# Side-chain swaps in a minibinder against a GntR family regulator

The target is a GntR family transcriptional regulator from Sphingobacteriaceae.

Target sequence, possibly a single domain: MEFRDNKAIYLQIAEYVCEHILLEKWQADQKIPSVREMAVTLEVNPNTVMRTYELLQNKNIINNKRGIGFFVAEEAVANVKSYRKAQFMEDELPIVFRNIYLLNIDFEELQTRYNTFVKENF

Starting binder: RRLTQEEFDAFWDQFEAYYFYGLRQGEVKLSDDNDEIVRAFKEFMAEFHPDYDAEDLEAYAREFLQ

The two are predicted to dock like this:
């Protein structure tokens, strides 16, 4: 996995996990990699993965069964959407809106570009 | 009893699930101090998988956390 320099690594690992859940690569009640397995796979320090899993557990996106492992939470999709939507609306969208306003970009054009993007990438 | 890598991997995975259960219940706090994490692992092993060499437990855990 390649990490960006402008965001903490543990948050980028959180995005990786959240994306797998949104794309249904990992489904509710499915066992996910342990902290150790994730750290090996992503080539990151275990403490970074521990911080990620603490965050995701606190958001009810993953849970654990004592002594057994970590699992996708039953309501994970909804909780991921709430978590990611809040961050997008607060941190990213204002920058996009500023450019849309300053450049007089038409929302119909944005709709067309969105539809094309989804078709090409999903 | 001497510890193998395969045994360490399995026991560490169990320890993680035990440790994070305690975090959610407020019984422990996530530490960024490896000495504290290693101590917690050794306490877990003493309770659930006694008889493993303490020096092996220490060595495997510290190498993993580096």
């Amino acid at each position: 996995m390649e990490f960006r320099d402008n965001k903490a690594i543990y948050l980028q690992i959180a995005e990786y996990v959240c994306e797998h859940i949104l794309l249904e690569k990992w489904q509710a009640d499915q066992k996910i990699p342990s902290v150790r397995e994730m750290a090996v796979t992503l080539e990151v320090n275990p403490n970074t993965v521990m911080r990620t899993y603490e965050l995701l557990q606190n958001k009810n996106i993953i849970n654990n069964k004592r002594g057994i492992g970590f699992f996708v939470a039953e309501e994970a999709v909804a909780n991921v959407k709430s978590y990611r939507k809040a961050q997008f609306m607060e941190d990213e969208l204002p920058i996009v809106f500023r450019n849309i306003y300053l450049l007089n970009i038409d929302f119909e054009e944005l709709q067309t570009r969105y539809n094309t993007f989804v078709k090409e990438n999903f | 009893r001497r510890l193998t890598q395969e045994e360490f991997d399995a026991f560490w995975d169990q320890f993680e699930a035990y440790y994070f259960y305690g975090l959610r219940q407020g019984e422990v706090k996530l530490s960024d101090d490896n000495d504290e994490i290693v101590r917690a692992f050794k306490e877990f092993m003493a309770e659930f998988h006694p008889d493993y060499d303490a020096e092996d437990l220490e060595a495997y855990a510290r190498e993993f956390l580096q």

All structures and effects on binding described here are computed predictions, not measurements.

## Trial 1: E16Q

What happens when E16, in the binder's first helix, trades its carboxylate for an amide?

Prediction: The swap is predicted to destabilize the complex. E16 hydrogen bonds to the backbone of target V35 and R36 and rests against V35, whereas the variant cannot be placed reliably. An amide may be a poorer partner for that backbone. The starting design remains the reference, the best design so far, on which each trial builds.

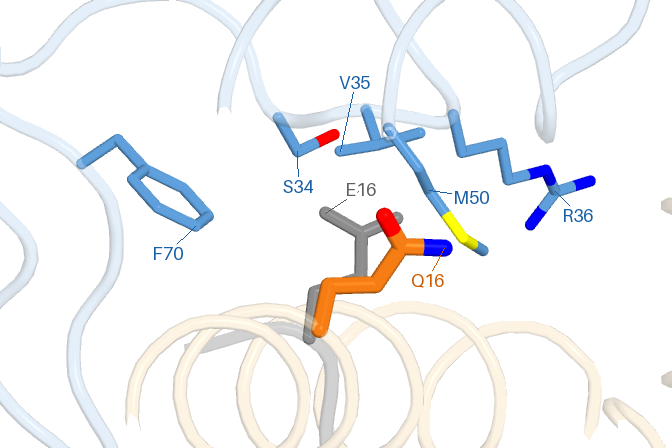
E16Q near target V35 and R36, with the old side chain gray, the new one orange and target residues blue. Throughout, dashed lines are the polar contacts of just the one model drawn; the text goes by what most predictions agree on, which may be fewer bonds.

## Trial 2: D13T/E16D

How does the binder respond to threonine at 13 and a shorter acid at 16?

Prediction: Predicted affinity falls. Binder D13, also in the first helix, hydrogen bonds to target S34 and forms a salt bridge with R36. Threonine lacks the charge, and D16 may not reach the target backbone, but the variant's placement is too uncertain to check. Neither swap is kept.

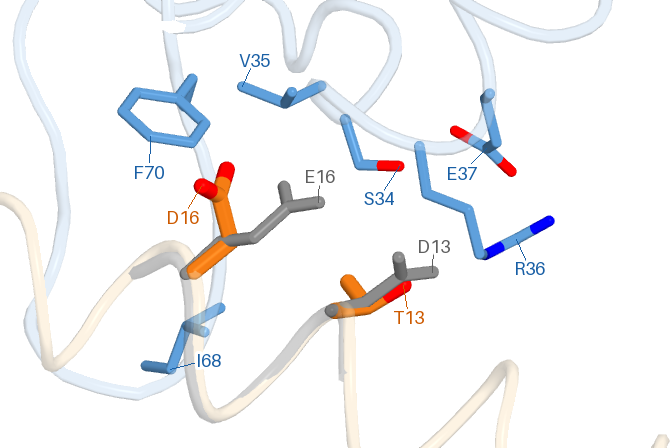
D13T/E16D overlaid on the reference pose, beside target S34, V35 and R36.

## Trial 3: F20Q

Can glutamine stand in for the aromatic ring at binder position 20?

Prediction: This variant is predicted to bind worse. F20 reaches from the first helix to target V35, M50, Y53, E54 and F70. With Q20 no dependable binding mode emerges, probably because a polar amide suits this largely hydrophobic patch poorly. The reference stands.

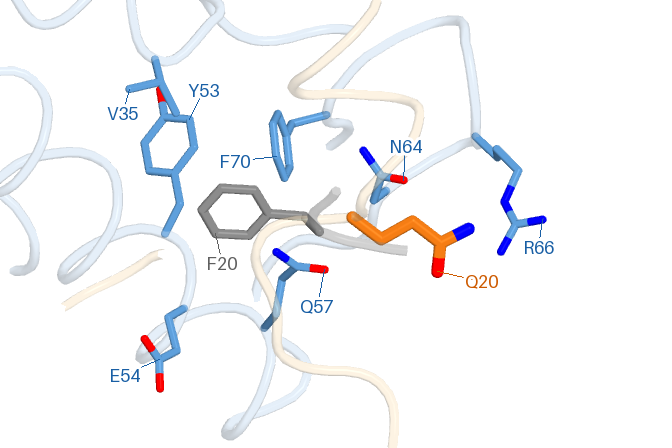
F20Q among target V35, Y53, E54 and F70.

## Trial 4: D13A

What does trimming binder D13 to alanine do?

Prediction: The swap is expected to reduce affinity and is dropped. Alanine can neither hydrogen bond to target S34 through its side chain nor pair with R36, and the docking becomes uncertain. Those interactions apparently outweigh any repulsion between D13 and nearby target E37.

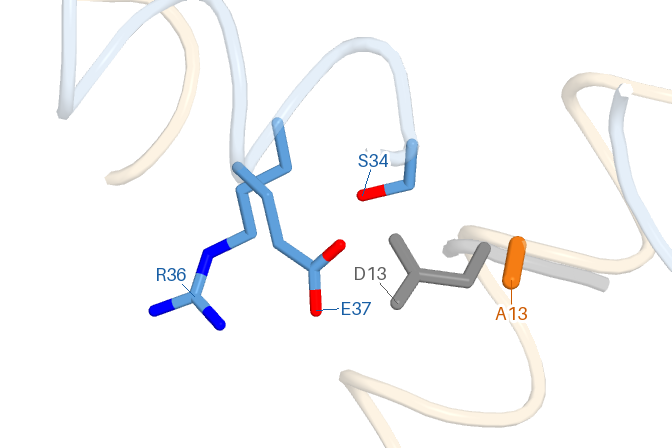
D13A beside target S34, R36 and E37.

## Trial 5: F20D/L30E

What if acids replace binder F20 and the loop residue L30?

Prediction: The modelled interface deteriorates, leaving no well-defined arrangement. Both original side chains lie against target M50 and E54, so acids would plausibly lose hydrophobic contact with the first and repel the second. The share due to L30E is unknown, and the pair is set aside.

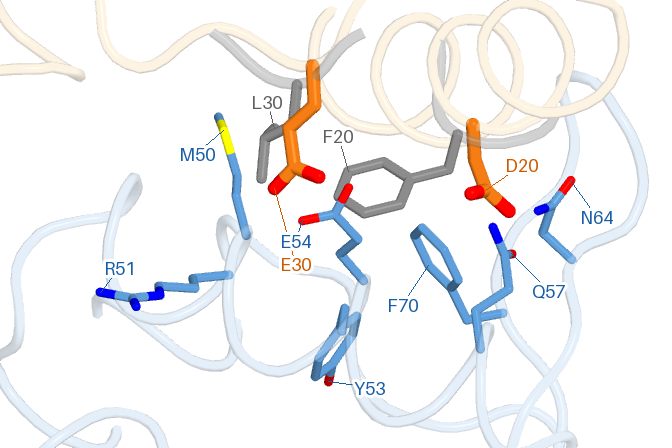
F20D/L30E superimposed on the reference pose, with target M50, R51, Y53 and E54.

## Trial 6: Y21A

Does it matter if Y21, in the binder's first helix, loses its ring?

Prediction: Predicted affinity is about the same. Y21 leans on target R66, and A21 still touches that residue, suggesting that the ring adds little. The reference keeps tyrosine.

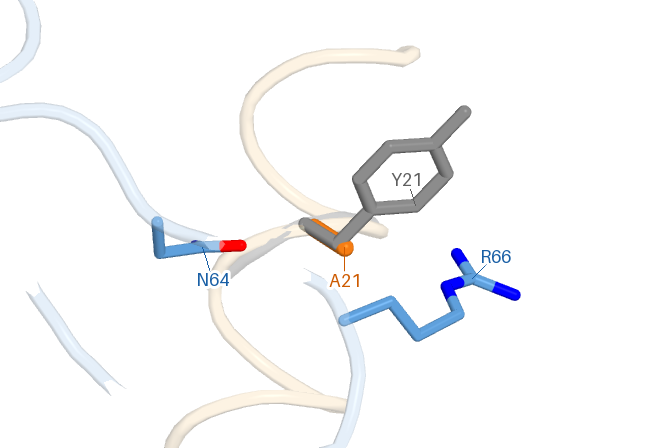
Y21A next to target N64 and R66.

## Trial 7: F64Y/L65D

How do an added hydroxyl and an acid fare in the binder's third helix?

Prediction: Together they are predicted to destabilize the complex. F64 sits against target R36 and P46, while L65 only grazes N45, P46, N47 and M50. Extra polarity may be unwelcome here, but without a trustworthy model of the variant this remains a guess. Both swaps are discarded.

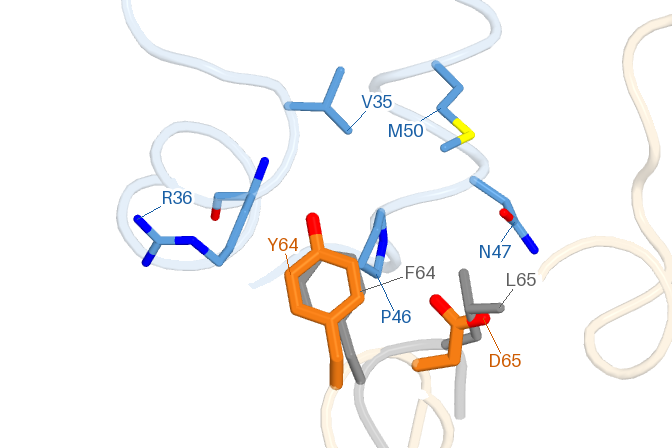
F64Y/L65D near target R36, P46, N47 and M50.

## Trial 8: Q14L/F64Y

What if the same tyrosine comes with leucine at 14, in the binder's first helix?

Prediction: The design is predicted to bind worse, and its position on the target is unresolved. Q14 only brushes target G67, so suspicion falls on disturbing the contact of F64 with target R36 and P46, although F64Y is not tested alone. The reference is unchanged.

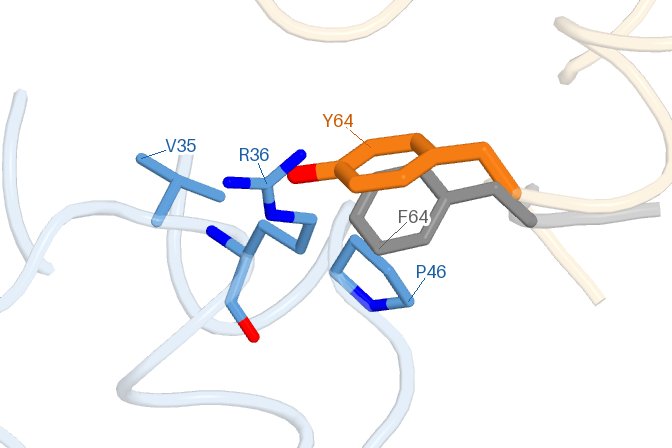
F64Y beside target V35, R36 and P46.

## Trial 9: D9E/D13H

What follows when two aspartates in the binder's first helix become glutamate and histidine?

Prediction: Predicted affinity falls, and no reliable complex emerges. D9 and D13 both form salt bridges with target R36. Glutamate retains the charge with a longer reach, while histidine gives it up. The result echoes D13A, though D9E may contribute, and neither swap is carried forward.

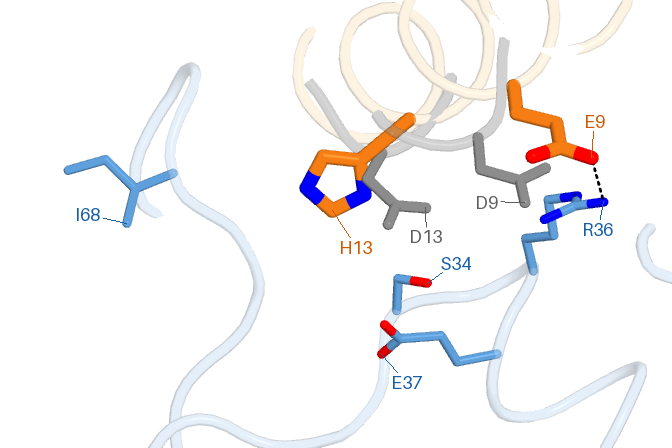
D9E/D13H with target S34, R36 and E37.

## Trial 10: F11H

What is the effect of histidine in place of F11, in the binder's first helix?

Prediction: The swap is expected to enhance affinity. Neither residue makes a lasting contact with the target, so the contacts do not explain the gain. The F11H design becomes the reference.

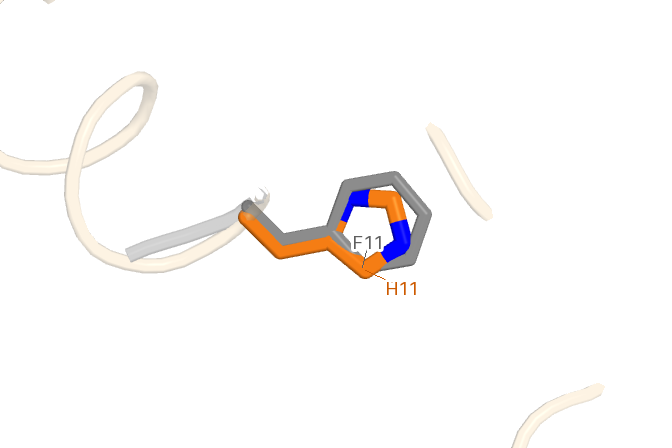
F11H, with no target residue close enough to be drawn.

## Trial 11: F20M/R24Q

How does the binder's first helix do with methionine at 20 and glutamine at 24?

Prediction: The modelled interface improves. M20 loses target V35 but keeps M50, Y53, E54, F70 and the backbone hydrogen bond to Q57, as befits a flexible hydrophobic side chain. Q24 still rests on target Q57, without the hydrogen bonds R24 makes to N60 and the Q57 backbone.

Elsewhere, binder E16, Y21 and L30 gain contact with target R36, N64 and R51, respectively, while binder Q66 loses a backbone hydrogen bond to target N45. The binder may be settling differently, and neither swap can take sole credit. Both join F11H in the reference.

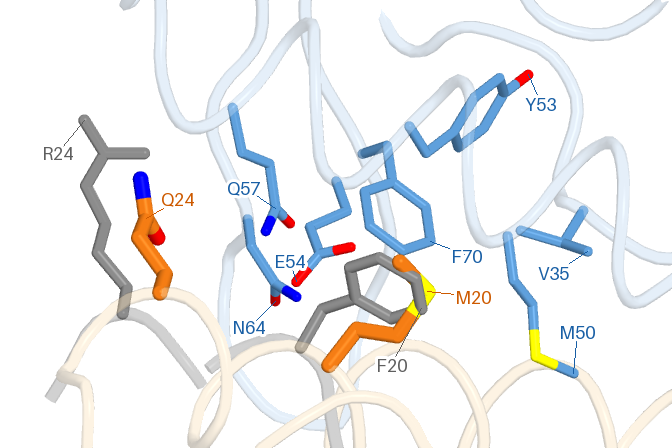
F20M/R24Q among target M50, Y53, E54, Q57 and F70.

## Trial 12: E16I

What if binder E16 becomes a branched hydrophobic residue?

Prediction: Expected affinity holds roughly steady. I16 gives up the hydrogen bonds to the target backbone and the contact with R36, but keeps V35 and adds F70, while binder D13 now presses against R36. Nonpolar packing may repay the lost bonds in a way glutamine cannot, though E16Q is tested on a different reference. E16 stays.

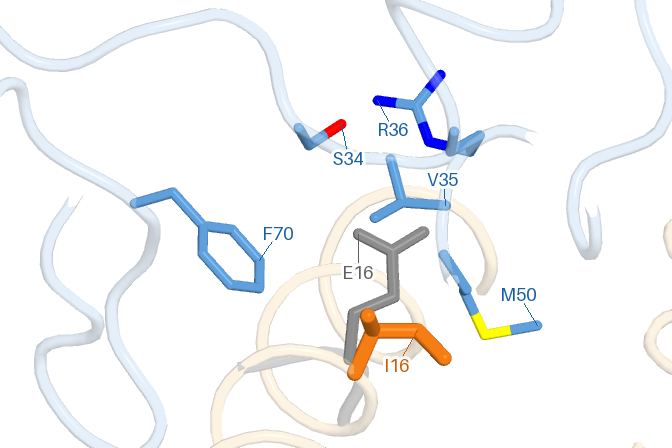
E16I near target V35, R36 and F70.

## Trial 13: D9H/Q24R

What comes of placing histidine at binder position 9 and returning arginine to 24?

Prediction: The pair is expected to reduce affinity. H9 still touches target R36, but the salt bridge is gone. R24 merely skims target Q57, N60, N63 and N64, losing the packing of Q24 without recovering its earlier hydrogen bonds. Either loss could matter, and the reference stands.

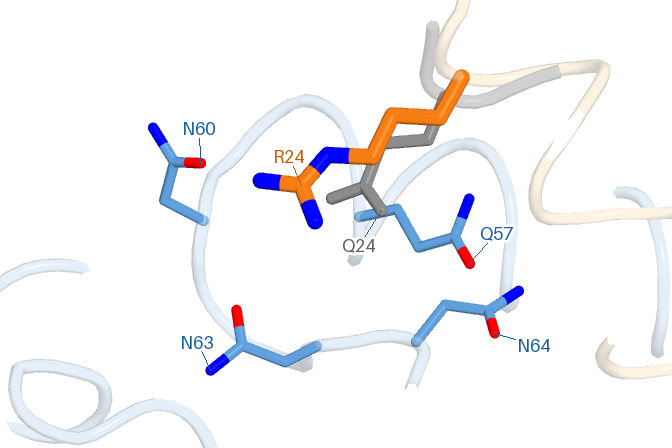
Q24R beside target Q57, N60, N63 and N64.

## Trial 14: L30P

How does the binder's loop take a proline at 30?

Prediction: The variant is predicted to bind about as well as the reference. Proline abandons leucine's contacts with target M50, R51 and E54, and binder M20 loses its backbone hydrogen bond to target Q57. Possibly in compensation, binder Q24 switches from packing against Q57 to hydrogen bonding with it, and binder E27 gains a salt bridge to target R66. L30 is retained.

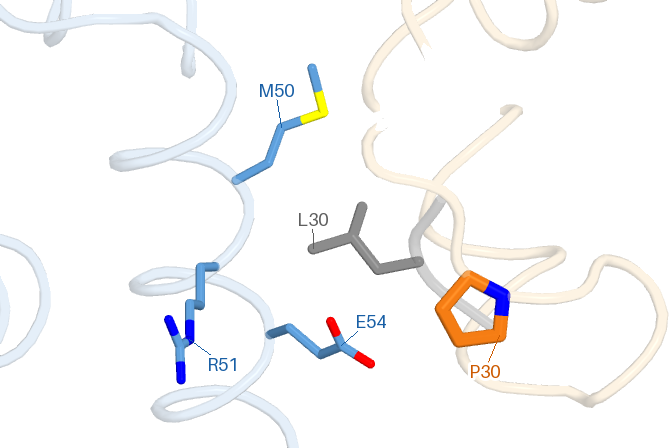
L30P near target M50, R51 and E54.

## Trial 15: Q66S

Does shortening the binder's C-terminal residue to serine make a difference?

Prediction: Predicted affinity is essentially unchanged. Both glutamine and serine hardly reach target N45, so there seems little to gain or lose. The reference keeps Q66.

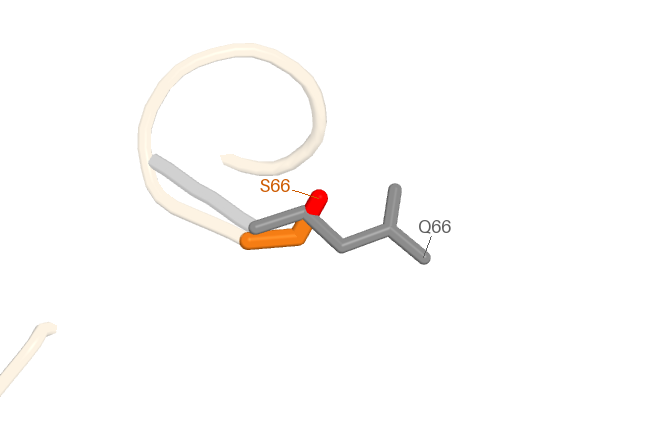
Q66S, with no target residue near enough to show.

## Trial 16: F64Y/L65E

What happens when tyrosine at binder position 64 is paired with glutamate at 65?

Prediction: The modelled interface deteriorates. Y64 preserves the contacts with target R36 and P46, but E65 loses the backbone hydrogen bond that L65 makes to target N45 and only grazes N47. Binder L30 also parts from target E54, although binder E27 gains a salt bridge with target R66. Either the hydroxyl or the acid could be responsible, and neither is kept.

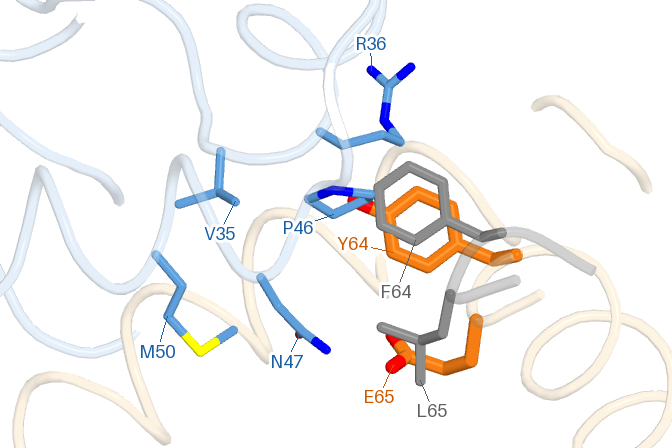
F64Y/L65E beside target R36, P46 and N47.

## Trial 17: A17T/M20F

What if the binder's first helix takes threonine at 17 and phenylalanine again at 20?

Prediction: Predicted affinity rises. A17 lies against target G67, I68 and G69. T17 instead packs against R66 and G69 and adds a hydrogen bond to the G67 backbone, while keeping the backbone bond to N64. A small hydroxyl-bearing residue plausibly suits the accessible backbone of this glycine-rich stretch.

F20 regains target V35, binder E16 shifts its packing from target R36 to F70, and binder Y21 loses target N64. The effects of the two swaps cannot be separated, and both enter the reference.

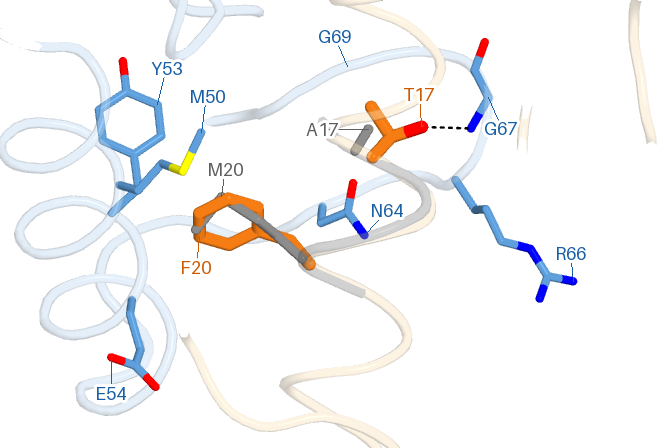
A17T/M20F with target M50, Y53, E54, R66, G67 and G69.

## The best design: F11H/A17T/R24Q

The design from trial 17 ranks highest and is predicted to bind far better than the start, with a confidently modelled interface.

Final sequence: RRLTQEEFDAHWDQFETYYFYGLQQGEVKLSDDNDEIVRAFKEFMAEFHPDYDAEDLEAYAREFLQ

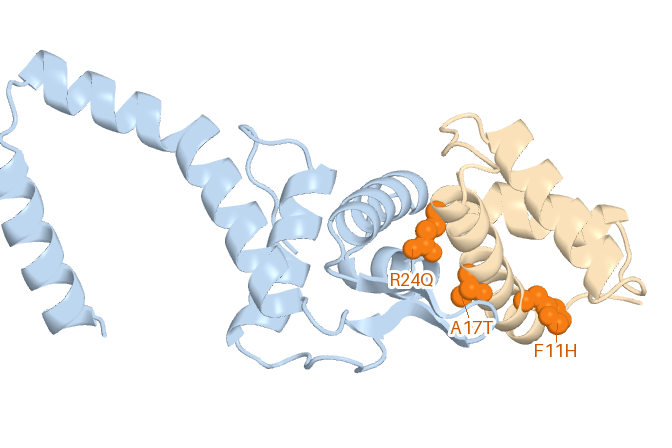
The whole final complex, with the target pale blue, the binder pale orange and the side chains changed by F11H/A17T/R24Q as orange spheres.

## What does this target want from a binder?

The predictions favor a first helix that offers acids at 9 and 13 to target R36, with D13, which also bonds to S34, the better supported. Binder position 20 calls for a large hydrophobic residue, phenylalanine or methionine, against target M50, Y53 and F70. At 16, glutamate bonding to the target backbone and isoleucine packing against V35 and F70 fare similarly.

The favored design also carries T17 by target G67 and Q24 by target Q57, each supported only by paired swaps, and H11, whose benefit is unexplained. Binder F64 and L65 extend the interface to target R36, N45 and P46, while positions 21, 30 and 66 tolerate the single swaps tried.

The predictions argue against removing the acid at 13, placing glutamine at 16 or making position 20 polar. More tentatively, since these swaps never appear alone, they disfavor histidine at 9, aspartate at 16, tyrosine at 64 and acids at 65.